# Side Chains at Work: A Minibinder for an N-Acetyltransferase

The target is an N-acetyltransferase from unclassified Streptomyces; the sequence may be one domain of it.

Target sequence: MPELQRLRPDHAPALLAFERENRAYFAASVPDRGDDYFTHFDALHAERLAEQAEGVCHFHLLVDPEGEILGRFNLVDVEDGAADLGFRMAEKATKRGLATTAVRRLCTLAATEYGLTALHASAALDNTASRTVLTRTGFAPTGEEVWLSDRPGLRYVLDIARRS

Starting binder, the first baseline: SEKKVMKVFFQNKETRLYYFDIYTKYYKKGKVPEFEKYMVKEIYKVSKDEEIAKKFAKIYTRNLHLLYKNVYKN

Modelled complex:
Amino acid sequence: MPELQRLRPDHAPALLAFERENRAYFAASVPDRGDDYFTHFDALHAERLAEQAEGVCHFHLLVDPEGEILGRFNLVDVEDGAADLGFRMAEKATKRGLATTAVRRLCTLAATEYGLTALHASAALDNTASRTVLTRTGFAPTGEEVWLSDRPGLRYVLDIARRS
Amino acid sequence: SEKKVMKVFFQNKETRLYYFDIYTKYYKKGKVPEFEKYMVKEIYKVSKDEEIAKKFAKIYTRNLHLLYKNVYKN
């Protein structure tokens, strides 16, 4: 059974491989990270770890028993008891219900370990997979439309105060 | 007008990428509120209306921040 692991320094080689292997796949649904991301990966990884240590973000990886990274599951912009959820799945790990399960686990972690009371998220209208995960885990659209890059999208919210 | 702001700032990919590059520099310096104020001035050049400029600067900055998170954090 895959495990949701908090981001660590020693994740860097596997995470870089995950990002390289899935780069083209991700670019079909979200803006490409760009070559600078890969060139400066170690520095960016250190920045994420520092943000996590300060409590302003919480980063997680879904890791299979063999040590392969199946996805990323993140809480960013921690402020006033709330955070923004973001996640990505490896192409080979999609359509298995793993993202829904991982997001549910992260919502529990957010309430019980990180003391959060609400989560927000955004998804492009044409990102059916992400919208399905959000809906299945209890997120509801707020009515707010967002425009980012070339894609219209919606904001979502989940009240998690009562999970703890 | 709001339609003109939408055409110039929101519906033009080159414009969004131009301001995304600037946003990234402000973000790395911890100066996102200052970027939003900068965007008010930039949008005002097109809107000629301060309240429209303030409204859309807030939305635009929020959308650039969502892009930043997608590119660098998520």
């Amino acid at each position: 059974m895959p495990e949701l692991q908090r981001l660590r320094p020693d994740h860097a080689p596997a995470l870089l491989a995950f990002e390289r292997e899935n780069r083209a796949y991700f670019a079909a649904s979200v803006p490409d990270r760009g070559d600078d991301y890969f060139t400066h990966f170690d520095a960016l990884h250190a920045e994420r770890l520092a943000e996590q240590a300060e409590g302003v973000c919480h980063f997680h990886l879904l890791v299979d028993p063999e040590g392969e990274i199946l996805g990323r599951f993140n809480l960013v912009d921690v402020e006033d008891g709330a955070a923004d959820l973001g996640f990505r799945m490896a192409e080979k790990a999609t359509k298995r219900g793993l993202a829904t399960t991982a997001v549910r686990r992260l919502c529990t972690l957010a309430a019980t370990e990180y003391g959060l009371t609400a989560l927000h998220a955004s998804a492009a209208l044409d990102n059916t997979a992400s919208r399905t995960v959000l809906t299945r885990t209890g997120f509801a659209p707020t009515g707010e439309e967002v425009w980012l890059s070339d894609r219209p999208g919606l904001r979502y919210v989940l009240d998690i105060a009562r999970r703890s | 007008s709001e339609k003109k702001v939408m055409k110039v700032f929101f519906q033009n990919k080159e414009t969004r990428l131009y301001y995304f590059d600037i946003y990234t520099k402000y973000y790395k310096k911890g100066k996102v509120p200052e970027f939003e104020k900068y965007m008010v001035k930039e949008i005002y050049k097109v809107s000629k209306d301060e309240e429209i400029a303030k409204k859309f600067a807030k939305i635009y900055t929020r959308n650039l921040h969502l892009l930043y998170k997608n590119v660098y954090k998520n």

The structures here are predicted rather than measured, and every verdict on binding is computed from those predicted interfaces.

## Y27W and R62V

What happens when Y27W enlarges an aromatic on helix 2 and R62V removes a charge on helix 4? In the baseline, the binder's Tyr27 only grazes the target's Glu51. Arg62 forms a salt bridge with Glu144 but also sits near the like-charged Arg155.

Result: Computed binding holds about level, and the baseline stays as it was. Neither Trp27 nor Val62 keeps a steady contact with the target. Losing the attraction to Glu144 may be partly offset by losing the repulsion from Arg155.

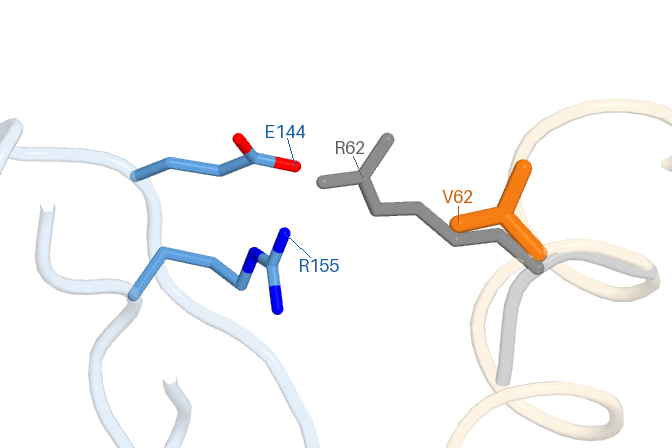
R62V on the binder, with the target's Glu144 and Arg155; the old side chain is gray, the new one orange and the target blue. Only one of the repeated predictions is pictured each time, with dashes for its possible hydrogen bonds; only those that persist from model to model count as bonds in the text.

## R16N and V71Y

Can a shorter polar residue on helix 2 and an aromatic on helix 4 do the work of the originals? Arg16 lies against the target's Ser149, and its side chain hydrogen-bonds to that residue's backbone. Val71 touches Arg33 and bonds to it through its own backbone.

Result: By the model, the design is about as likely to bind as before, so neither mutation is kept. Asn16 preserves the bond to Ser149's backbone but not the packing. Tyr71 keeps Val71's contacts and adds a side-chain bond to Arg33's backbone, while Lys69 no longer packs against Asp77. The gains and losses may simply cancel.

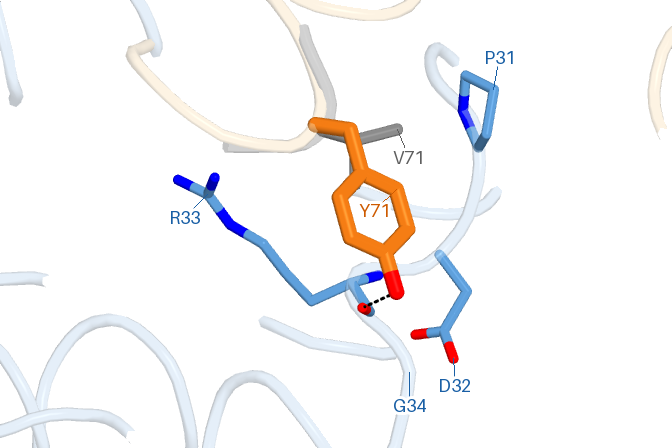
V71Y on the binder, with the target's Pro31, Asp32, Arg33 and Gly34.

## R16Q and N74G

What if Arg16 becomes a neutral amide, and Asn74, in the loop after helix 4, loses its side chain? Arg16 makes the Ser149 contacts just described. Asn74 bonds to the target's Arg33 through its backbone and rests on Gly86.

Result: The modelled interface comes out much the same, and the baseline is unchanged. Gln16 bonds to the backbones of Ser149 and Asp150 and touches Asp150. Gly74 keeps the backbone bond to Arg33 and gains one to the target's Asn74, but leaves Gly86. Glycine has no side chain to pack with, yet the backbone link survives without one.

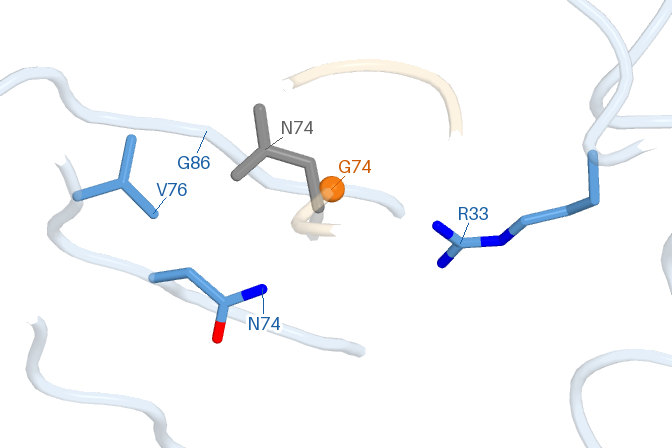
N74G on the binder, with the target's Arg33, Asn74, Val76 and Gly86.

## H65K, N70Q and V71E

How does helix 4 respond to three mutations at once? His65 hydrogen-bonds to the target's Asp77 and packs on it, Asn70 makes a backbone bond to Arg88, and Val71 touches and backbone-bonds Arg33.

Result: The design is less likely to bind, by the model, and the baseline stands. Lys65 forms a salt bridge with Asp77, and Gln70 touches Val30 and Pro31 but gives up the Arg88 bond. Glu71 keeps its backbone bond to Arg33 without the packing. Some contacts are gained as others go, so they don't clearly explain the drop.

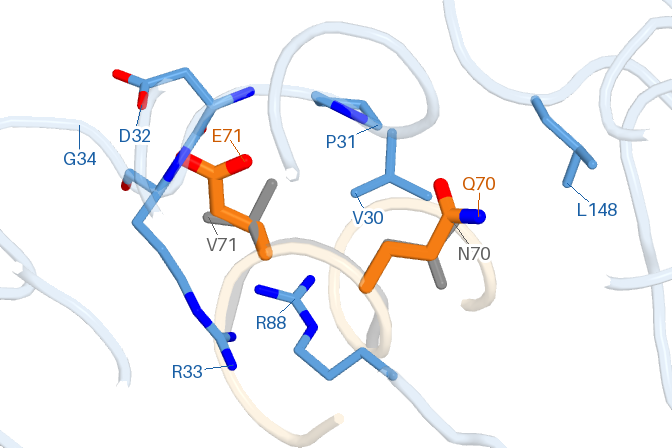
N70Q and V71E on the binder, with the target's Val30, Pro31, Asp32, Arg33, Gly34, Arg88 and Leu148.

## H65K, V71W and N74W

Can the end of the binder carry two tryptophans, with lysine again at position 65? His65 meets Asp77, Val71 meets Arg33, and Asn74 reaches Arg33 and Gly86.

Result: Computed binding goes down sharply, and all three mutations are dropped. The model finds no dependable placement for this version, so its contacts can't be read. Two bulky side chains so close together may be hard to fit, though that is only a guess.

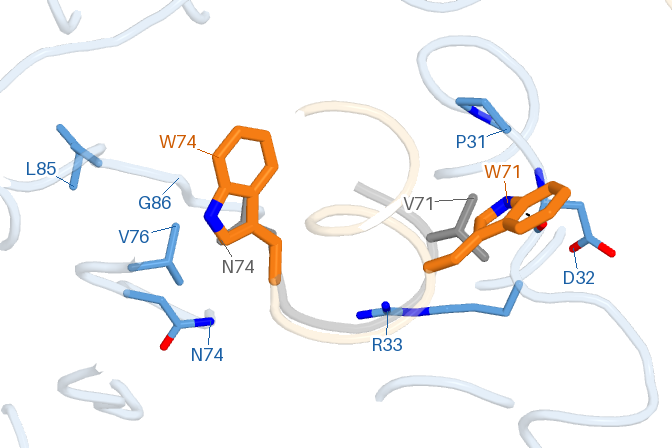
N74W and V71W on the binder, with the target's Pro31, Asp32, Arg33, Asn74, Val76, Leu85 and Gly86.

## L66I and N74Y

What does a branched residue at position 66 do alongside a tyrosine at position 74? Leu66, on helix 4, packs on the target's Val146 and Leu148. Asn74 has its backbone bond to Arg33 and its contact with Gly86.

Result: The modelled interface improves, and the design with both mutations becomes the baseline. Ile66 now touches Arg155 instead of its former partners. Tyr74 keeps the old contacts and adds Val76, Leu85 and a backbone bond to the target's Asn74. Tyrosine's larger aromatic surface probably helps here, but the two mutations aren't separated.

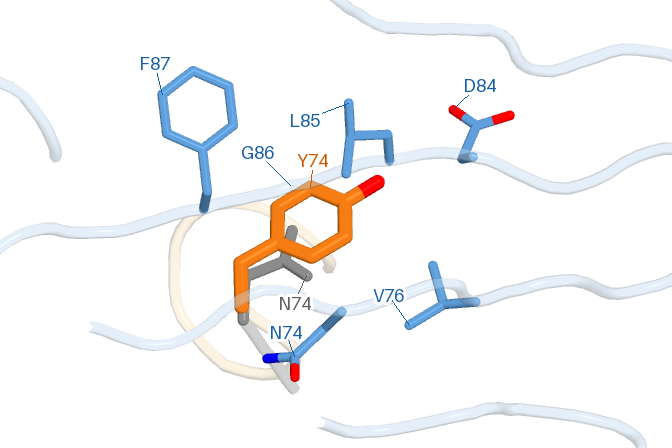
N74Y on the binder, with the target's Asn74, Val76, Asp84, Leu85, Gly86 and Phe87.

## F10I, L64N and K73E

What follows from changing two nonpolar residues and reversing a charge? Phe10, on helix 1, grazes the target's Trp147, while Leu64, on helix 4, packs on it. Lys73 forms a salt bridge with Glu51, touches Arg48 and Val76, and backbone-bonds the target's Asn74.

Result: The design is far less likely to bind, by the model, and the baseline remains. No reliable arrangement emerges, so there are no new contacts to compare. One likely problem is that Glu73 would bring negative charge toward Glu51, where Lys73 had been attracted.

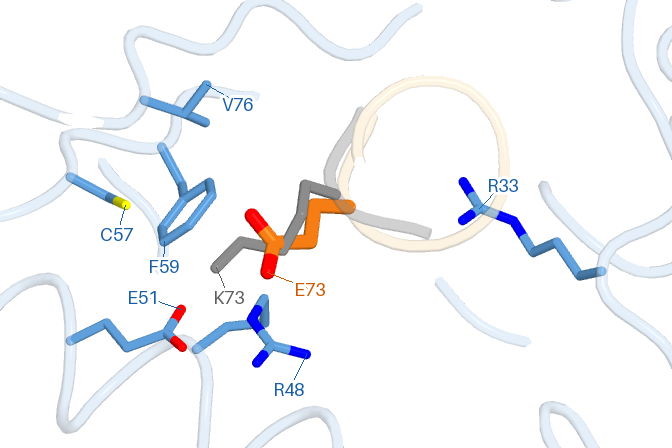
K73E on the binder, with the target's Arg33, Arg48, Glu51, Cys57, Phe59 and Val76.

## K69Y, V71E and Y74G

Can helix 4 and its loop do without a lysine, a valine and the new tyrosine? Lys69 forms salt bridges with the target's Asp77 and Asp84 and packs on Val76. Val71 touches Pro31 and backbone-bonds Arg33, and Tyr74 covers Val76, Leu85 and Gly86.

Result: The modelled interface deteriorates badly, and nothing is carried forward. Once more the prediction offers no trustworthy pose. Tyr69 has no positive charge to offer the two aspartates, which may be part of the loss.

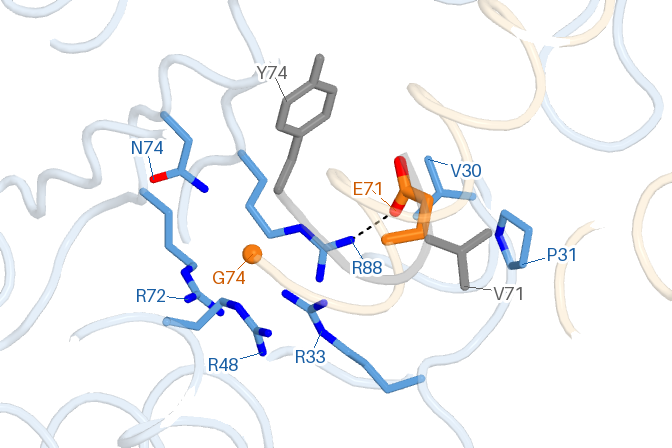
Y74G and V71E on the binder, with the target's Val30, Pro31, Arg33, Arg48, Arg72, Asn74 and Arg88.

## R16W, N63M and L64M

How does the region around the target's Trp147 take to a tryptophan and two methionines? Arg16 packs on Trp147 and bonds to Ser149's backbone. Asn63 packs on Val146 and Trp147 and hydrogen-bonds to Trp147, and Leu64 also packs on Trp147.

Result: Computed binding goes up by a large margin, and all three mutations enter the baseline. Trp16 touches Trp147, Ser149 and Asp150 and still bonds to Ser149's backbone. Met63 keeps its packing but not its hydrogen bonds, and Met64 has no steady contact. Trp16's broad aromatic surface is a plausible contributor, though the trio was tested only together.

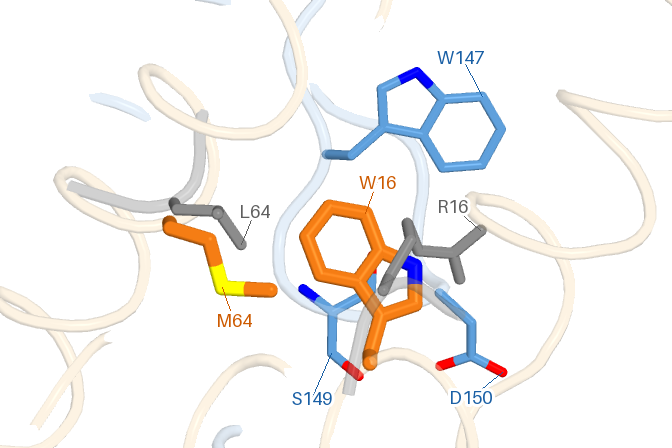
R16W and L64M on the binder, with the target's Trp147, Ser149 and Asp150.

## R62Y, N70K and Y74N

Can a tyrosine replace Arg62's charge while Asn70 gains one and position 74 returns to asparagine? Arg62 pairs with Glu144, Asn70 backbone-bonds Arg88, and Tyr74 covers Val76, Leu85 and Gly86.

Result: The design is less likely to bind, by the model, and the baseline holds. Tyr62 hydrogen-bonds to Glu144 and packs on it. Lys70 keeps the Arg88 bond and adds contacts with Ser122 and Leu148. Asn74 retains only Gly86 and the backbone bond to Arg33, so the smaller side chain's lost packing may matter.

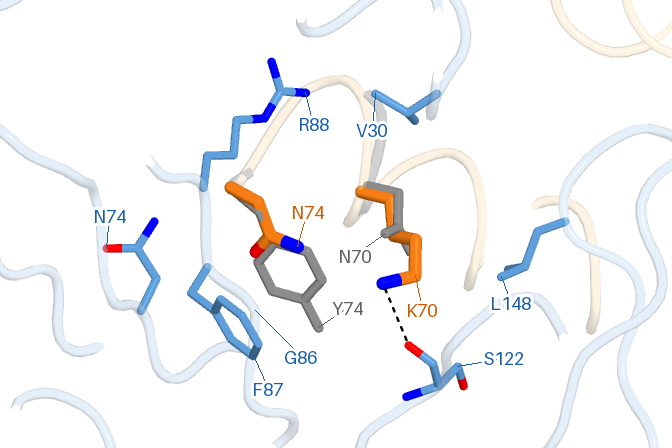
Y74N and N70K on the binder, with the target's Val30, Asn74, Gly86, Phe87, Arg88, Ser122 and Leu148.

## Q11E and I66Y

What does a charge on helix 1 do, together with an aromatic at position 66? Gln11 packs on the target's Trp147, and Ile66 on Val146.

Result: Computed binding falls heavily, and both mutations are left out. Glu11 loses its steady contact, while Tyr66 shifts to Pro31 and Leu148. Trp16 also loses Trp147 and its bond to Ser149's backbone. The larger Tyr66 may disturb the neighboring packing, but Q11E could equally be involved.

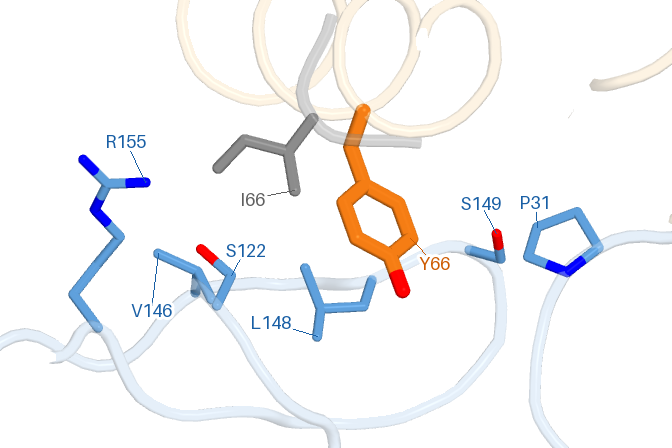
I66Y on the binder, with the target's Pro31, Ser122, Val146, Leu148, Ser149 and Arg155.

## R62K and M63Y

Does lysine serve as well as arginine at position 62, with tyrosine beside it? Arg62 pairs with Glu144 near Arg155, and Met63 packs on Val146 and Trp147.

Result: The modelled interface deteriorates, and the baseline is kept. Lys62 preserves the salt bridge, and Tyr63 keeps both packing partners while adding a bond to Glu145's backbone. Ile66, however, leaves Val146. The contacts offer no clear reason for the decline.

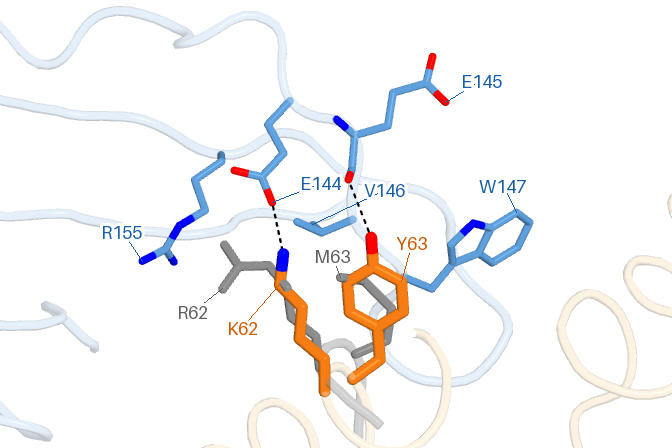
M63Y and R62K on the binder, with the target's Glu144, Glu145, Val146, Trp147 and Arg155.

## F10I, H65D and K73E

What if F10I and K73E return, now joined by an aspartate at position 65? Phe10 packs on Trp147, His65 bonds to and packs on Asp77, and Lys73 pairs with Glu51.

Result: By the model, this version is far less likely to bind, and it is set aside. The binder takes a different pose. Ile10 touches Val146 and bonds backbone to backbone with Trp147, Asp65 has no steady contact, and Glu73 lies near Glu47. That meeting of like charges is probably unfavorable.

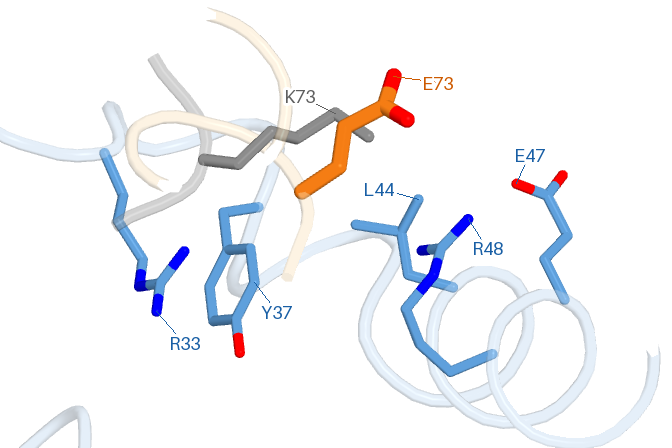
K73E, with the old binder laid onto the new pose, and the target's Arg33, Tyr37, Leu44, Glu47 and Arg48.

## W16Y, L67F and Y72F

Will a smaller aromatic do at position 16, with phenylalanines at 67 and 72? Trp16 touches Trp147, Ser149 and Asp150 and bonds to Ser149's backbone. On helix 4, Leu67 packs on Pro31 and Ser149, and Tyr72 brushes Arg33, Tyr37 and Arg48.

Result: Computed binding drops a long way, and the baseline doesn't change. Tyr16 keeps Ser149 and Asp150 but loses Trp147 and the backbone bond. Phe67 retains only Pro31, while Phe72 packs on Leu44 and backbone-bonds Arg48. Tyrosine's smaller surface may not replace tryptophan's here.

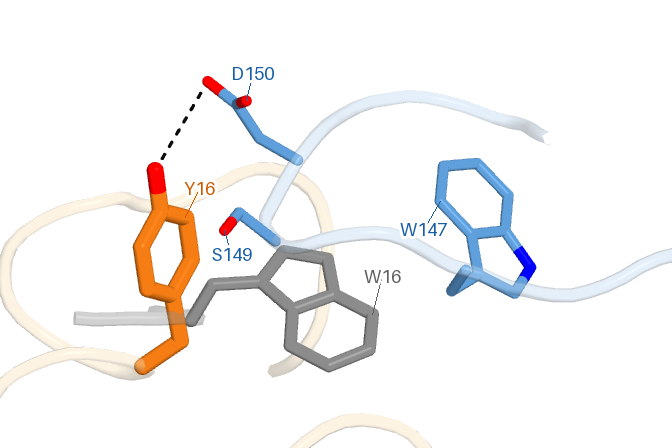
W16Y on the binder, with the target's Trp147, Ser149 and Asp150.

## F10W, R62Q and L67F

Can a larger aromatic at position 10 go with a neutral residue at 62 and phenylalanine at 67? Phe10 packs on Trp147, Arg62 pairs with Glu144, and Leu67 touches Pro31 and Ser149.

Result: The design is less likely to bind, by the model, and the mutations go no further. Trp10 still packs on Trp147, Gln62 has no steady contact, and Phe67 meets Pro31 and Leu148. Trp16 again loses Trp147 and its bond to Ser149's backbone, perhaps because the bulkier side chains disturb its surroundings.

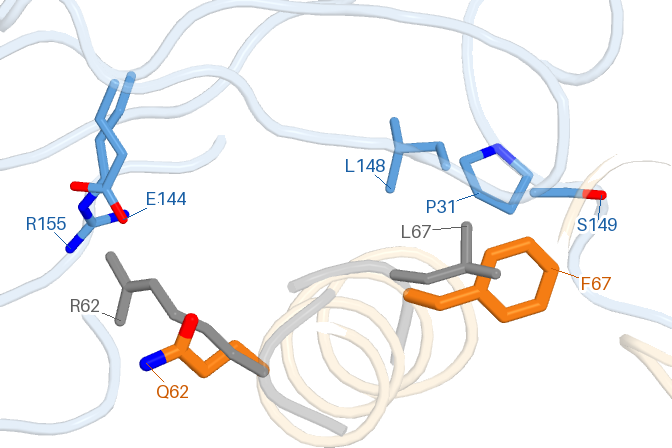
L67F and R62Q on the binder, with the target's Pro31, Glu144, Leu148, Ser149 and Arg155.

## M63N and I66L

What happens when positions 63 and 66 return to their starting residues in the present baseline? Met63 packs on Val146 and Trp147, and Ile66 on Val146.

Result: The modelled interface improves, and the baseline now carries both mutations. Asn63 keeps both packing contacts and its side chain bonds to Trp147's backbone. Leu66 reaches Ser122, Val146 and Leu148. Asparagine's polar side chain can form a hydrogen bond that methionine's can't, a likely but unisolated advantage.

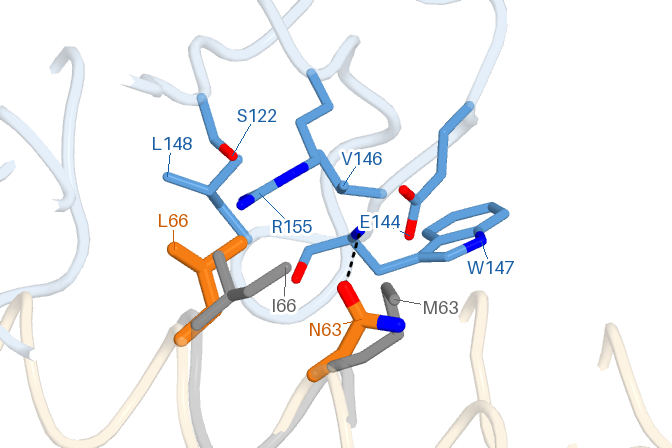
I66L and M63N on the binder, with the target's Ser122, Glu144, Val146, Trp147, Leu148 and Arg155.

## L66D and Y74I

Can position 66 take a charge while position 74 swaps its aromatic for a branched nonpolar residue? Leu66 packs on Ser122, Val146 and Leu148. Tyr74 covers Val76, Asp84, Leu85 and Gly86 and backbone-bonds Arg33.

Result: Computed binding goes down steeply, and the baseline is retained. Asp66 loses its packing and lies near the like-charged Asp84. Ile74 keeps Arg33, Val76 and Gly86 but not Asp84 or Leu85. A negative charge suits this mostly nonpolar patch poorly, which probably contributes.

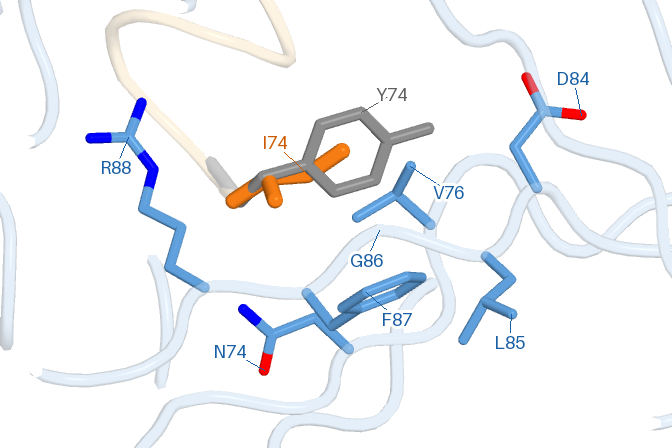
Y74I on the binder, with the target's Asn74, Val76, Asp84, Leu85, Gly86, Phe87 and Arg88.

## N70M and Y74N

Does a longer nonpolar residue at position 70 work with asparagine at 74? Asn70 touches Pro31 and backbone-bonds Arg33 and Arg88, and Tyr74 makes the contacts listed in the previous step.

Result: The design is less likely to bind, by the model, so the baseline stays. Met70 packs on Val30 and Leu148 and keeps the Arg88 bond. Asn74 backbone-bonds Arg33 and Arg88 but packs only on Gly86. Leu66 also leaves Ser122 and Leu148. Asparagine's smaller surface may again be a cost.

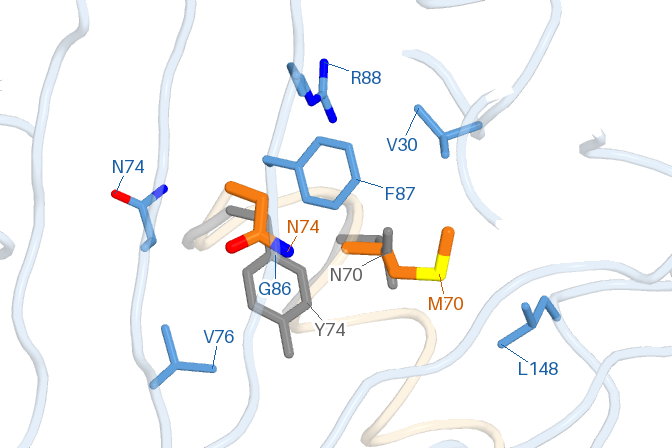
Y74N and N70M on the binder, with the target's Val30, Asn74, Val76, Gly86, Phe87, Arg88 and Leu148.

## F10T, L67Y and V71A

Can smaller residues at 10 and 71 be paired with a larger one at 67? Phe10 packs on Trp147, Leu67 on Pro31, and Val71 on Arg33, which it also backbone-bonds.

Result: The modelled interface deteriorates, and the baseline is final. Thr10 still touches Trp147, Tyr67 meets Pro31, Leu148 and Ser149, and Ala71 keeps only its backbone bond. Trp16 loses Trp147, Asp150 and its bond to Ser149's backbone. Threonine's smaller, less nonpolar side chain may support this area less well.

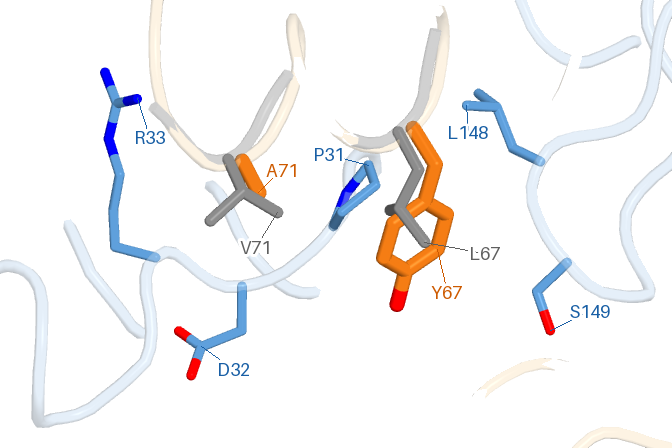
V71A and L67Y on the binder, with the target's Pro31, Asp32, Arg33, Leu148 and Ser149.

## The Best Design

The best design is the baseline set by M63N and I66L. Since those two mutations restore starting residues, it differs from the start by only R16W, L64M and N74Y, and it is far more likely to bind, by the model.

Final binder: SEKKVMKVFFQNKETWLYYFDIYTKYYKKGKVPEFEKYMVKEIYKVSKDEEIAKKFAKIYTRNMHLLYKNVYKY

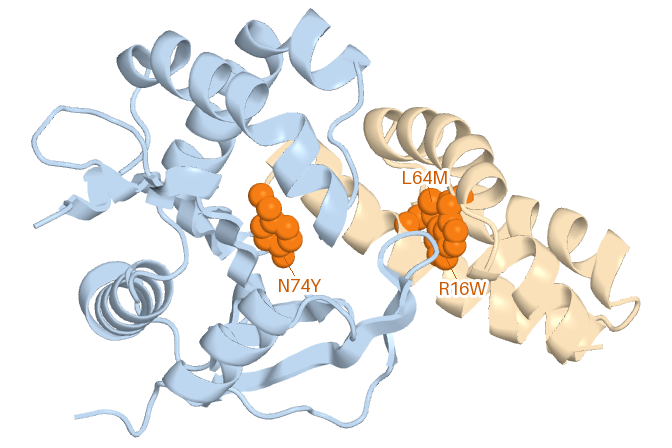
The whole final complex, with the target pale blue, the binder pale orange and the side chains that differ from the start as orange spheres.

## What This Target Wants from a Binder

The predictions favor a broad aromatic at position 16, against the target's Trp147, Ser149 and Asp150. Asparagine and glutamine leave the starting design level, tryptophan arrives with a large gain, and tyrosine in its place comes with a large loss. Phe10 supports the same area; isoleucine, tryptophan and threonine all appear in weaker designs.

At position 74, tyrosine is favored over the smaller or branched residues tried in its place, probably for its reach across Val76, Leu85 and Gly86. Position 66 wants a nonpolar side chain of moderate size, with leucine in the best design; tyrosine and aspartate accompany large losses. Asn63 is preferred in the final setting, although methionine was part of an earlier gain.

Charge matters along helix 4. Lys69 faces Asp77 and Asp84, and Lys73 faces Glu51, so positive residues suit both; K73E appears in two large losses. His65 is best left alone, as neither lysine nor aspartate helps. Arg62 is less certain: valine costs little at the start, but every later replacement sits in a weaker design.

Leu67, Asn70 and Val71 are also best kept, since no replacement brings a gain. Nearly all these mutations were tested in groups, so each lesson is a computed preference, not proof of one residue's effect.